Client: A tryptophan next to the C-terminus marks this site on an acyltransferase from Bacillota, and my binder is a nanobody.

The target is: MKNTIFIADKKAHISVNGNLKLNANTMVRDNGRSTICRFDKNSQAVFGTDSTSVQLYYGCDLIVFEGGNFEFLGGFCNSDTKIRCKNRIFIGKNAVISHNVTIQDFDGHQLYETDEHGEKKEKAISAPVIIEDNVWIASGAKILKGVRIGTGSVVAAGSVVVSDIPPHCLCAGVPARVIKENIQWE

The starting nanobody is: QVQLVESGGGLVQPGGSLRLSCAASGSDFSEASMGWYRQAPGKQRELVAHISSSGFTYYADSVKGRFTISRDNAKNTVYLQMNSLKPEDTAVYYCNESSGRGGRLGGGYGGISYSWGQGTQVTVSS

Predicted complex (target, then binder):
Amino acid sequence: MKNTIFIADKKAHISVNGNLKLNANTMVRDNGRSTICRFDKNSQAVFGTDSTSVQLYYGCDLIVFEGGNFEFLGGFCNSDTKIRCKNRIFIGKNAVISHNVTIQDFDGHQLYETDEHGEKKEKAISAPVIIEDNVWIASGAKILKGVRIGTGSVVAAGSVVVSDIPPHCLCAGVPARVIKENIQWE
Amino acid sequence: QVQLVESGGGLVQPGGSLRLSCAASGSDFSEASMGWYRQAPGKQRELVAHISSSGFTYYADSVKGRFTISRDNAKNTVYLQMNSLKPEDTAVYYCNESSGRGGRLGGGYGGISYSWGQGTQVTVSS
Repeated sequence: MKNTIFIADKKAHISVNGNLKLNANTMVRDNGRSTICRFDKNSQAVFGTDSTSVQLYYGCDLIVFEGGNFEFLGGFCNSDTKIRCKNRIFIGKNAVISHNVTIQDFDGHQLYETDEHGEKKEKAISAPVIIEDNVWIASGAKILKGVRIGTGSVVAAGSVVVSDIPPHCLCAGVPARVIKENIQWE
Repeated sequence: QVQLVESGGGLVQPGGSLRLSCAASGSDFSEASMGWYRQAPGKQRELVAHISSSGFTYYADSVKGRFTISRDNAKNTVYLQMNSLKPEDTAVYYCNESSGRGGRLGGGYGGISYSWGQGTQVTVSS
């Protein structure tokens, strides 16, 4: 695992159930950036099943913050993709995650809404992200807190996903909308 | 070769119930996502319910609260429990299996296989 920075707190719980490949890819050239995996205190991470492998290409960031729960059951993230987990991020099997994707289950700062009386209503700062099986997330897409992407769906390049995507759909845009249903990809 | 065989269709009165079954063979069922689609005459096939290999479910708005999808991996079978049936539910119901090869040991990148059953007729009529 050359050019890989792997930092695990002694109270982090990490399971690798298949092949885990970091900062490696035989199909694209090395971009010279380190892949970083950091697992903070009381974090949990599961990579793969007995029948799958997980690969992070070059220059990826995977950070599981204190108390975060991360699962990635099979597939790959292409170079420079960032995954930041404070709550829960689940990625199913046969995930195809392209370059420069962001997957983050929390906001950096607190948002407030106000009610009809002017009182602040706090919104949850984090919420689970669930990416089901056979999902393709194209280059530059952002998957934000509380999003569930259904099996077999495709997130078009550069999209910002802020709401759930049903299975077998193509979504696109900022914010992303379903633009085609009943799709298949290979 | 994956084979999917649906059963349990039939004629039922409005408000009645049916349970569809889909038996799979020739596949690694526990690794596959399973779905039920339906097609009424003159209409496009639509997704009714879906269950991922990890147990996540999805339902079309038209059937939420009335239909329940489940799977039995020991029997390689997916079920659709259909309650409070309406005439609008009349269609041929198809079982679908989708499985990917990316991230599997010995698999390729991004490959997905899709298989369909022959369909079973559901008719809701007084």

How do they meet?

Consultant: Every structure and binding change here is computed from modelled interfaces, not measured. Numbering runs sequentially along each chain, without an antibody scheme. That tryptophan, target Trp185, meets Ile112 of the binder's CDR3 loop. In CDR2, Phe56 covers target Phe90 and Ile130, while Tyr58 rests on target Pro166 and Pro167. In CDR1, Glu31 forms a salt bridge with target Lys93.

Client: With that as the baseline, what do Gly103→Gln, Arg104→Met and Ile112→Leu do in CDR3?

Consultant: That candidate ranks far worse. Of the original residues, only Ile112 has substantial contacts, with target Asn134 and Trp185. The mutant cannot be placed reliably, and no single mutation can be blamed.

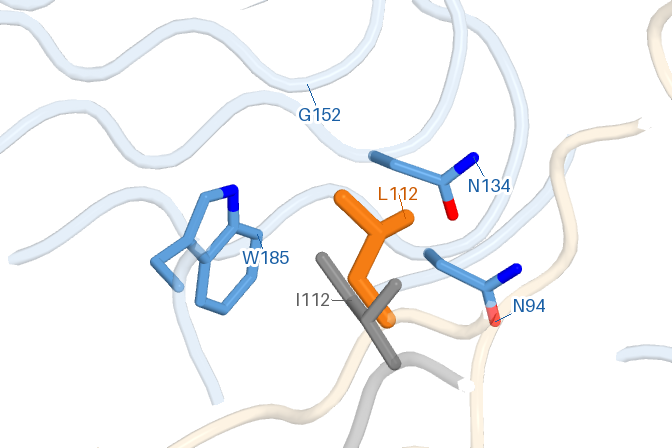
Ile112→Leu near target Asn134 and Trp185, with the old side chain gray, the new one orange and target residues blue. Only one of the repeated predictions is pictured each time, with dashes for its possible hydrogen bonds; the discussion ignores those that don't recur across predictions.

Client: What about Leu105→Arg in the same loop?

Consultant: Predicted affinity falls. The leucine only grazes target Asn19 and Ser53, and the arginine's position is uncertain, so the contacts offer little explanation.

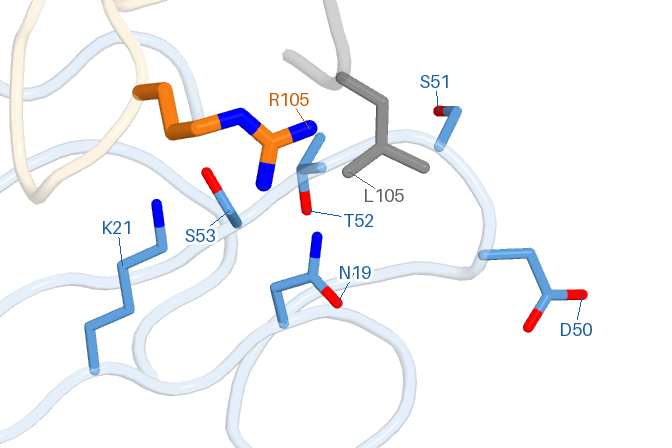
Leu105→Arg overlaid on the baseline pose, near target Asn19, Lys21 and Ser53.

Client: And Leu105→His?

Consultant: It is predicted to bind more weakly, with no dependable arrangement on the target. Histidine and arginine are both more polar than leucine, so this spot may prefer a hydrophobic side chain.

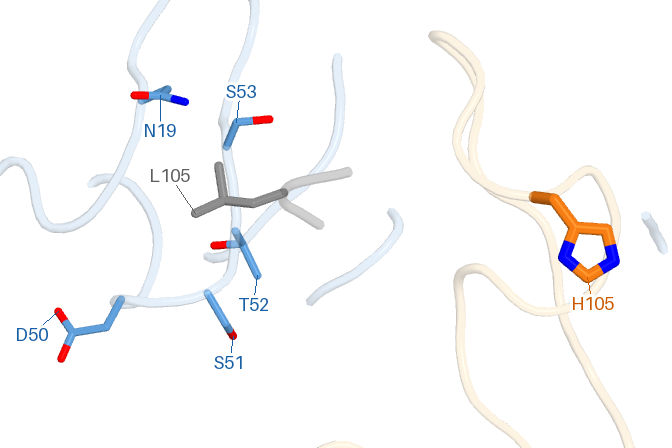
Leu105→His overlaid on the baseline pose, near target Asn19 and Ser53.

Client: How does Gly110→Ser fare, further along CDR3?

Consultant: The modelled interaction gets weaker. The glycine brushes target Asn94, Val96, Trp185 and Glu186. Serine might crowd them or restrict the loop's shape, though no trustworthy structure confirms this.

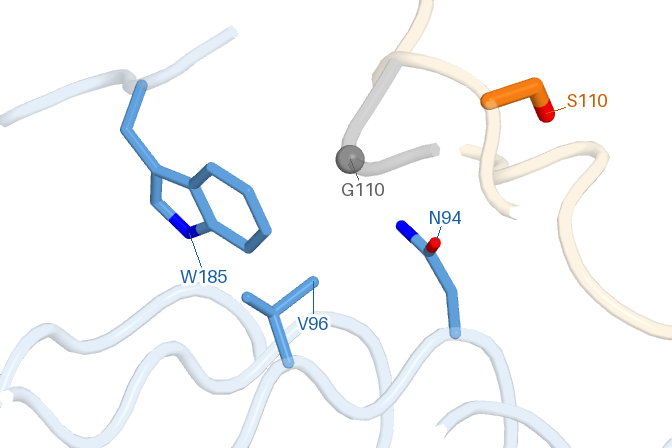
Gly110→Ser overlaid on the baseline pose, near target Asn94, Val96 and Trp185.

Client: Suppose Thr57→Glu in CDR2 comes with Leu105→Gly and Gly111→Ser in CDR3?

Consultant: Predicted affinity falls sharply. In the baseline, the backbones of Thr57 and Gly111 hydrogen-bond to target Arg148 and Asn94, respectively. The candidate's placement is unclear, and the three effects cannot be separated.

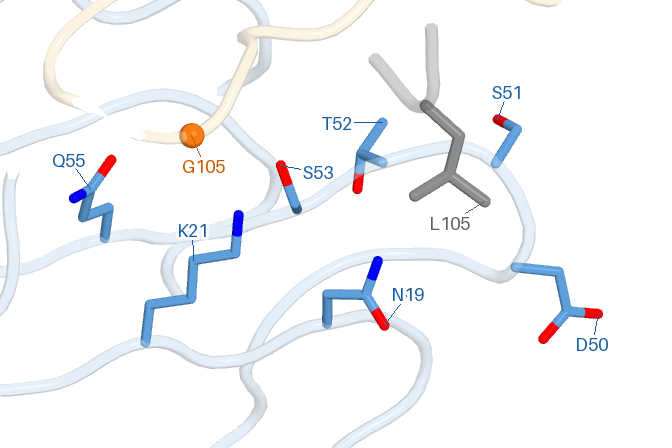
Leu105→Gly overlaid on the baseline pose, near target Asn19, Ser51 and Ser53.

Client: What happens with His50→Asn in CDR2?

Consultant: It is predicted to bind more tightly and becomes the baseline. Histidine touches target Thr151 and Pro167 and hydrogen-bonds to the threonine, whereas asparagine keeps only the proline contact. The lost bond does not explain a gain; perhaps the smaller side chain fits more easily.

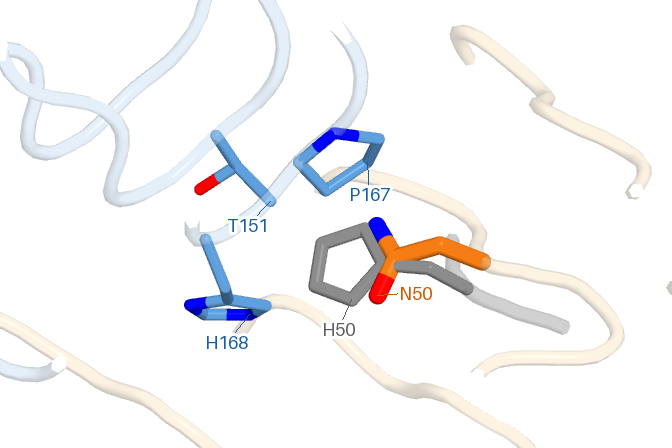
His50→Asn beside target Thr151, Pro167 and His168.

Client: And Ser33→Asp in CDR1?

Consultant: It ranks far worse. The serine lies against target Thr151, with target Asp133 nearby. The mutant has no reliable pose, but burying a carboxylate near another acid is plausibly costly.

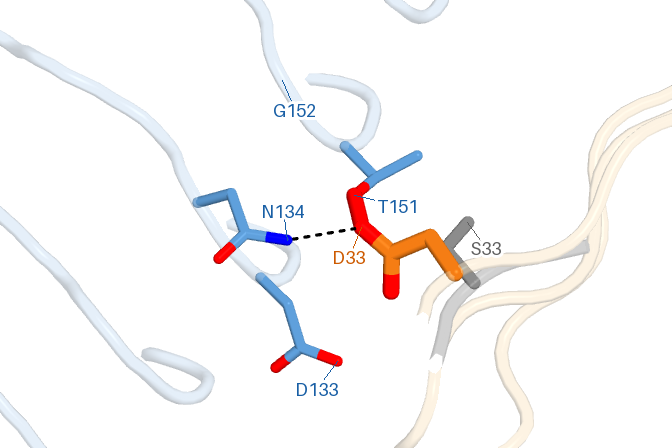
Ser33→Asp beside target Asp133 and Thr151.

Client: What if Ser33→Asp comes with Phe56→Trp and Gly103→Leu?

Consultant: The modelled interaction gets much weaker, and its geometry is unresolved. In the current baseline, Phe56 covers target Phe90, Ile130 and Glu132, and the Gly103 backbone hydrogen-bonds to target Ser53. Ser33→Asp is already very damaging alone, so this says little about its companions.

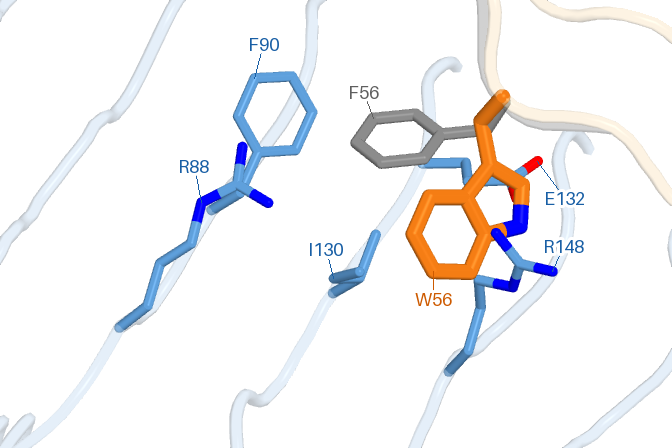
Phe56→Trp overlaid on the baseline pose, near target Phe90, Ile130 and Glu132.

Client: How about Leu105→Phe, Tyr109→Arg and Ile112→Tyr, all in CDR3?

Consultant: The candidate ranks worse, and the pose shifts. Baseline Leu105 nestles against target Asn19 and Ser51 through Ser53, whereas phenylalanine moves to target Gly75, Phe76 and Asn94. Tyr109 skims target Met27; arginine finds no steady partner. Tyr112 trades target Trp185 for Gln184 and a hydrogen bond to His168. Binder Gly102 and Gly103 lose their backbone bonds to the target, which may outweigh the new contacts.

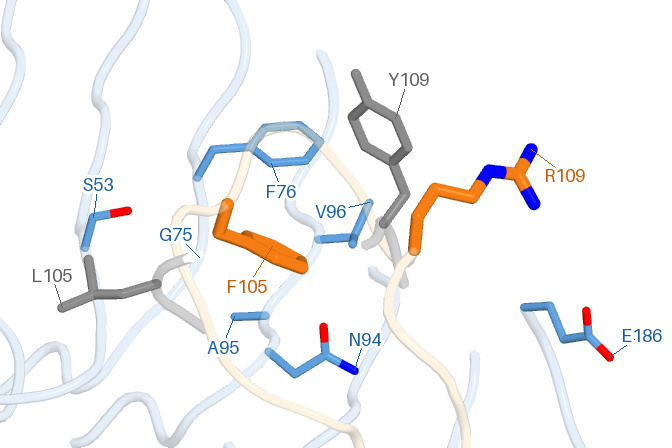
Leu105→Phe and Tyr109→Arg near target Phe76 and Asn94, with the old binder overlaid on the new pose.

Client: What does Thr57→Asp do?

Consultant: Predicted affinity is essentially unchanged, so the baseline stays. Both residues hydrogen-bond to target Arg148 through the backbone, which may be why this swap matters little.

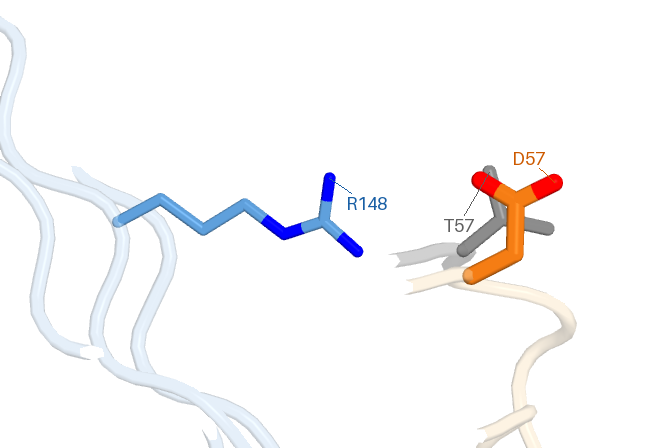
Thr57→Asp beside target Arg148.

Client: And Ser53→Lys in the binder's CDR2?

Consultant: It is predicted to bind far more weakly. The serine hydrogen-bonds to target Asp133. Lysine could in principle pair with that acid, but no convincing complex emerges, suggesting that there is room only for a short side chain.

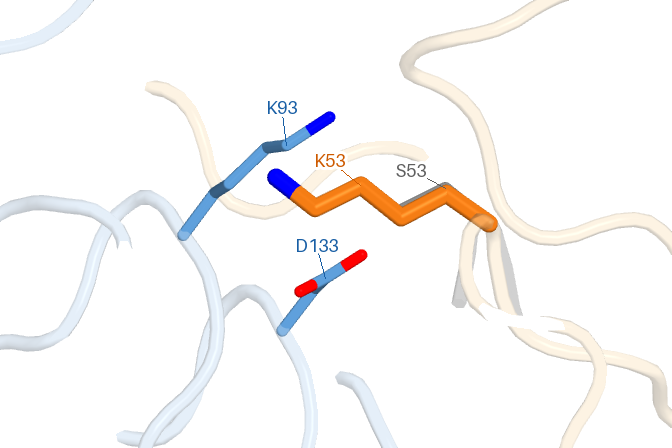
Binder Ser53→Lys overlaid on the baseline pose, near target Lys93 and Asp133.

Client: What about Tyr58→Ala, with Arg101→Tyr and Arg104→Ser in CDR3?

Consultant: Predicted affinity falls steeply, and the new contacts are uncertain. The arginines hardly reach the target, while Tyr58 lies on target Pro166 and Pro167. Losing that ring is the likeliest cause, though it is not isolated.

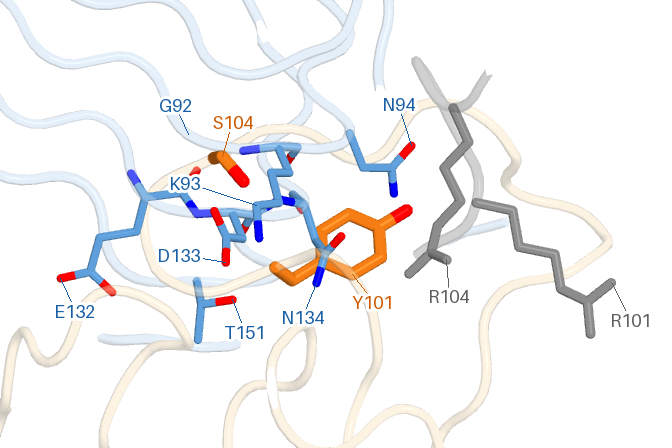
Arg101→Tyr and Arg104→Ser overlaid on the baseline pose, near target Lys93 and Asn94.

Client: How does Gly100→Ser fare in CDR3?

Consultant: It ranks worse. The glycine's backbone bond to target Asn134 gives way to serine contact with target Asn94. Binder Gly102 and Gly103 also lose their bonds to target Asn94 and Ser53, so glycine may permit the loop shape those bonds need.

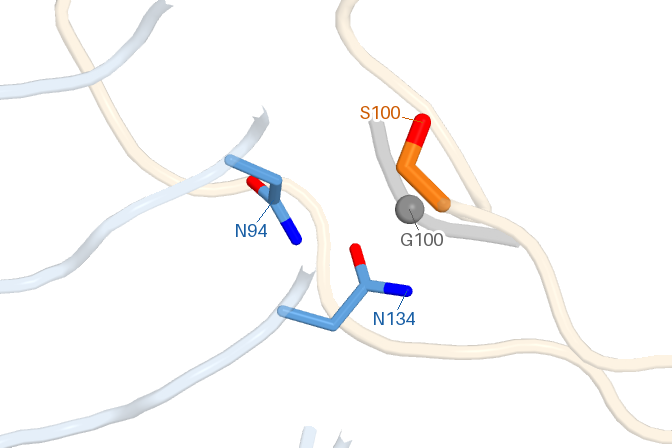
Gly100→Ser beside target Asn94 and Asn134.

Client: What happens with Phe56→Tyr?

Consultant: It ranks about the same and is not carried forward. The ring still covers target Phe90, Ile130 and Glu132, adding contact with target Arg148 and a hydrogen bond to target Arg88. Backbone bonds lost at binder Gly103 and Gly111 may offset those additions.

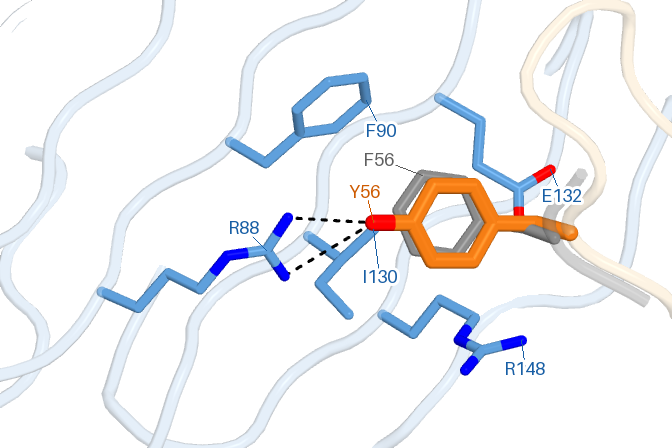
Phe56→Tyr among target Arg88, Phe90, Ile130 and Arg148.

Client: And Phe56→Met?

Consultant: The modelled interaction gets weaker. Methionine touches the same target residues as phenylalanine, so the partners alone do not explain it. Since tyrosine is tolerated, a flat ring probably fits this patch better than a flexible chain.

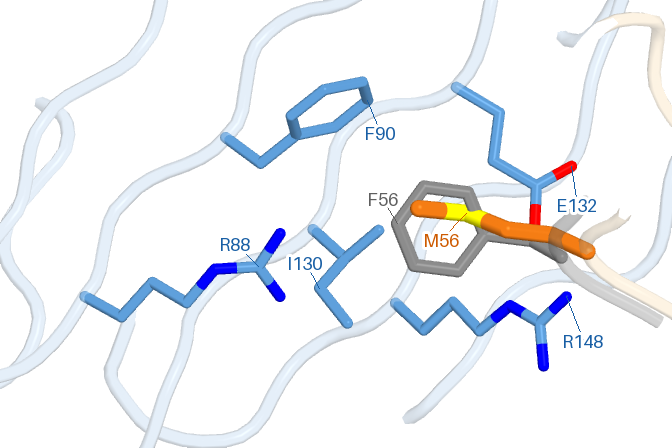
Phe56→Met among target Phe90, Ile130 and Glu132.

Client: What does Ser33→Ala do?

Consultant: Predicted affinity rises greatly, making this the baseline. Alanine sits against target Thr151 just as serine does. Elsewhere, binder Ser53 gains a backbone bond to target Asp133 and binder Tyr114 bonds to the backbone of target Trp185, while binder Gly111 loses its bond to target Asn94. Together with the aspartate result, this suggests a snug spot suited to a small nonpolar group.

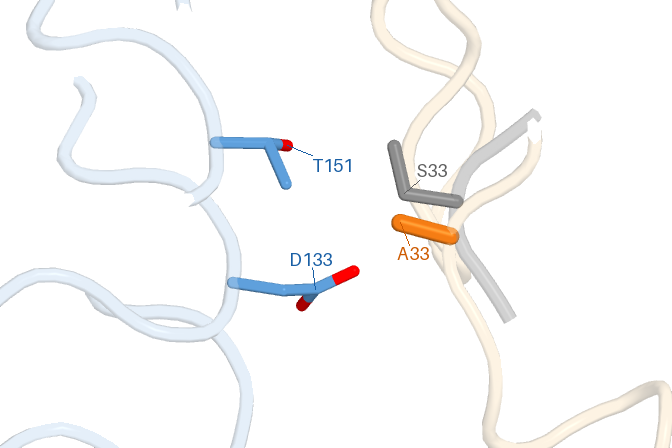
Ser33→Ala beside target Asp133 and Thr151.

Client: How about Asn50→Arg and Ser52→Gln in CDR2, plus Tyr114→Arg in CDR3?

Consultant: That candidate ranks far worse and cannot be positioned with confidence. In the baseline, Asn50 meets target Pro167, Ser52 lightly touches target Glu132, Asp133 and Thr151, and Tyr114 engages target Gln184 and Trp185. Crowding in CDR2 or losing the tyrosine could each contribute.

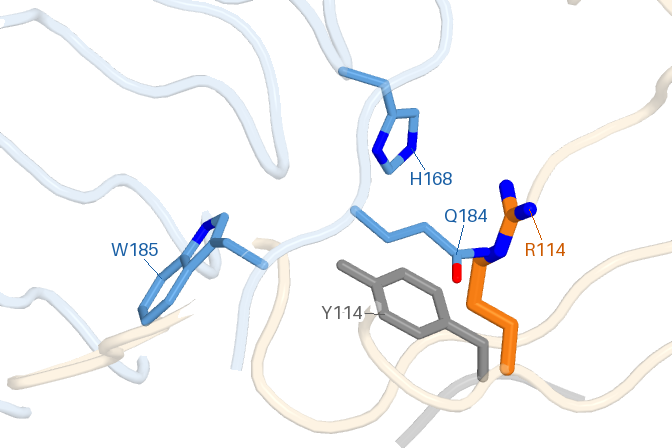
Tyr114→Arg overlaid on the baseline pose, near target His168, Gln184 and Trp185.

Client: And Tyr58→Trp with Gly111→Ser and Ile112→Val?

Consultant: The modelled interaction gets stronger, and all three join the baseline. Tryptophan keeps the tyrosine's contacts with target Pro166 and Pro167, and valine keeps the isoleucine's with target Asn134 and Trp185. Ser111 makes a backbone bond to target Asn94, which the glycine only brushes. The broader ring or the restored bond may help, but neither can be credited alone.

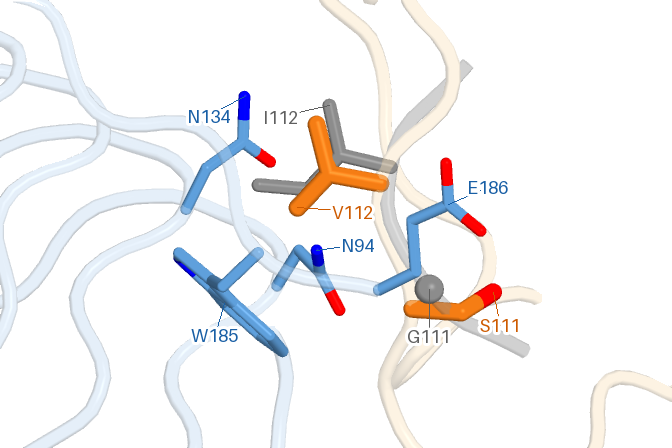
Ile112→Val and Gly111→Ser beside target Asn94, Asn134 and Trp185.

Client: Which design is best overall?

Consultant: The one carrying Ser33→Ala, His50→Asn, Tyr58→Trp, Gly111→Ser and Ile112→Val, which is predicted to bind far more tightly than the start.

Its sequence is: QVQLVESGGGLVQPGGSLRLSCAASGSDFSEAAMGWYRQAPGKQRELVANISSSGFTWYADSVKGRFTISRDNAKNTVYLQMNSLKPEDTAVYYCNESSGRGGRLGGGYGSVSYSWGQGTQVTVSS

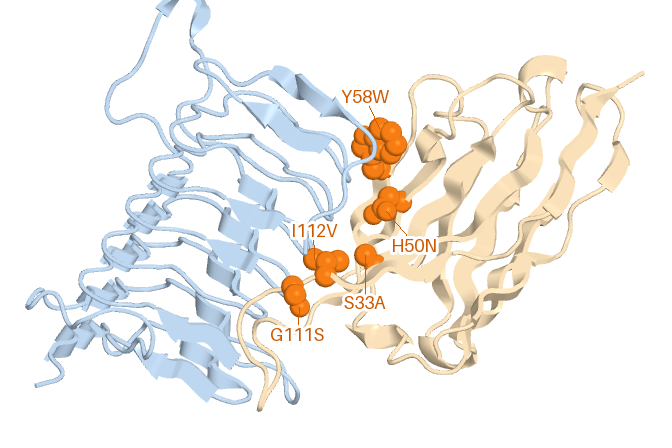
The whole final complex, with the target pale blue, the binder pale orange and side chains that differ from the start as orange spheres.

Client: So what does this target want from a binder?

Consultant: The predictions favor aromatic anchors in CDR2: phenylalanine or tyrosine at 56 over target Phe90 and Ile130, and tryptophan or tyrosine at 58 over target Pro166 and Pro167. Nearby they favor compact binder residues: Ala33 against target Thr151, Asn50 against target Pro167, and Ser53 bonded to target Asp133. Binder Glu31 keeps its salt bridge to target Lys93, though no candidate tests it.

In CDR3, they favor glycine at 100 and 110, leucine at 105, a branched hydrophobic residue such as valine or isoleucine at 112 against target Trp185, and Tyr114 alongside. They argue against aspartate at 33, lysine at 53, methionine at 56, and arginine or histidine at 105. Stripping the ring from 58 or enlarging 50 and 52 also looks risky, though that evidence comes from combined mutations.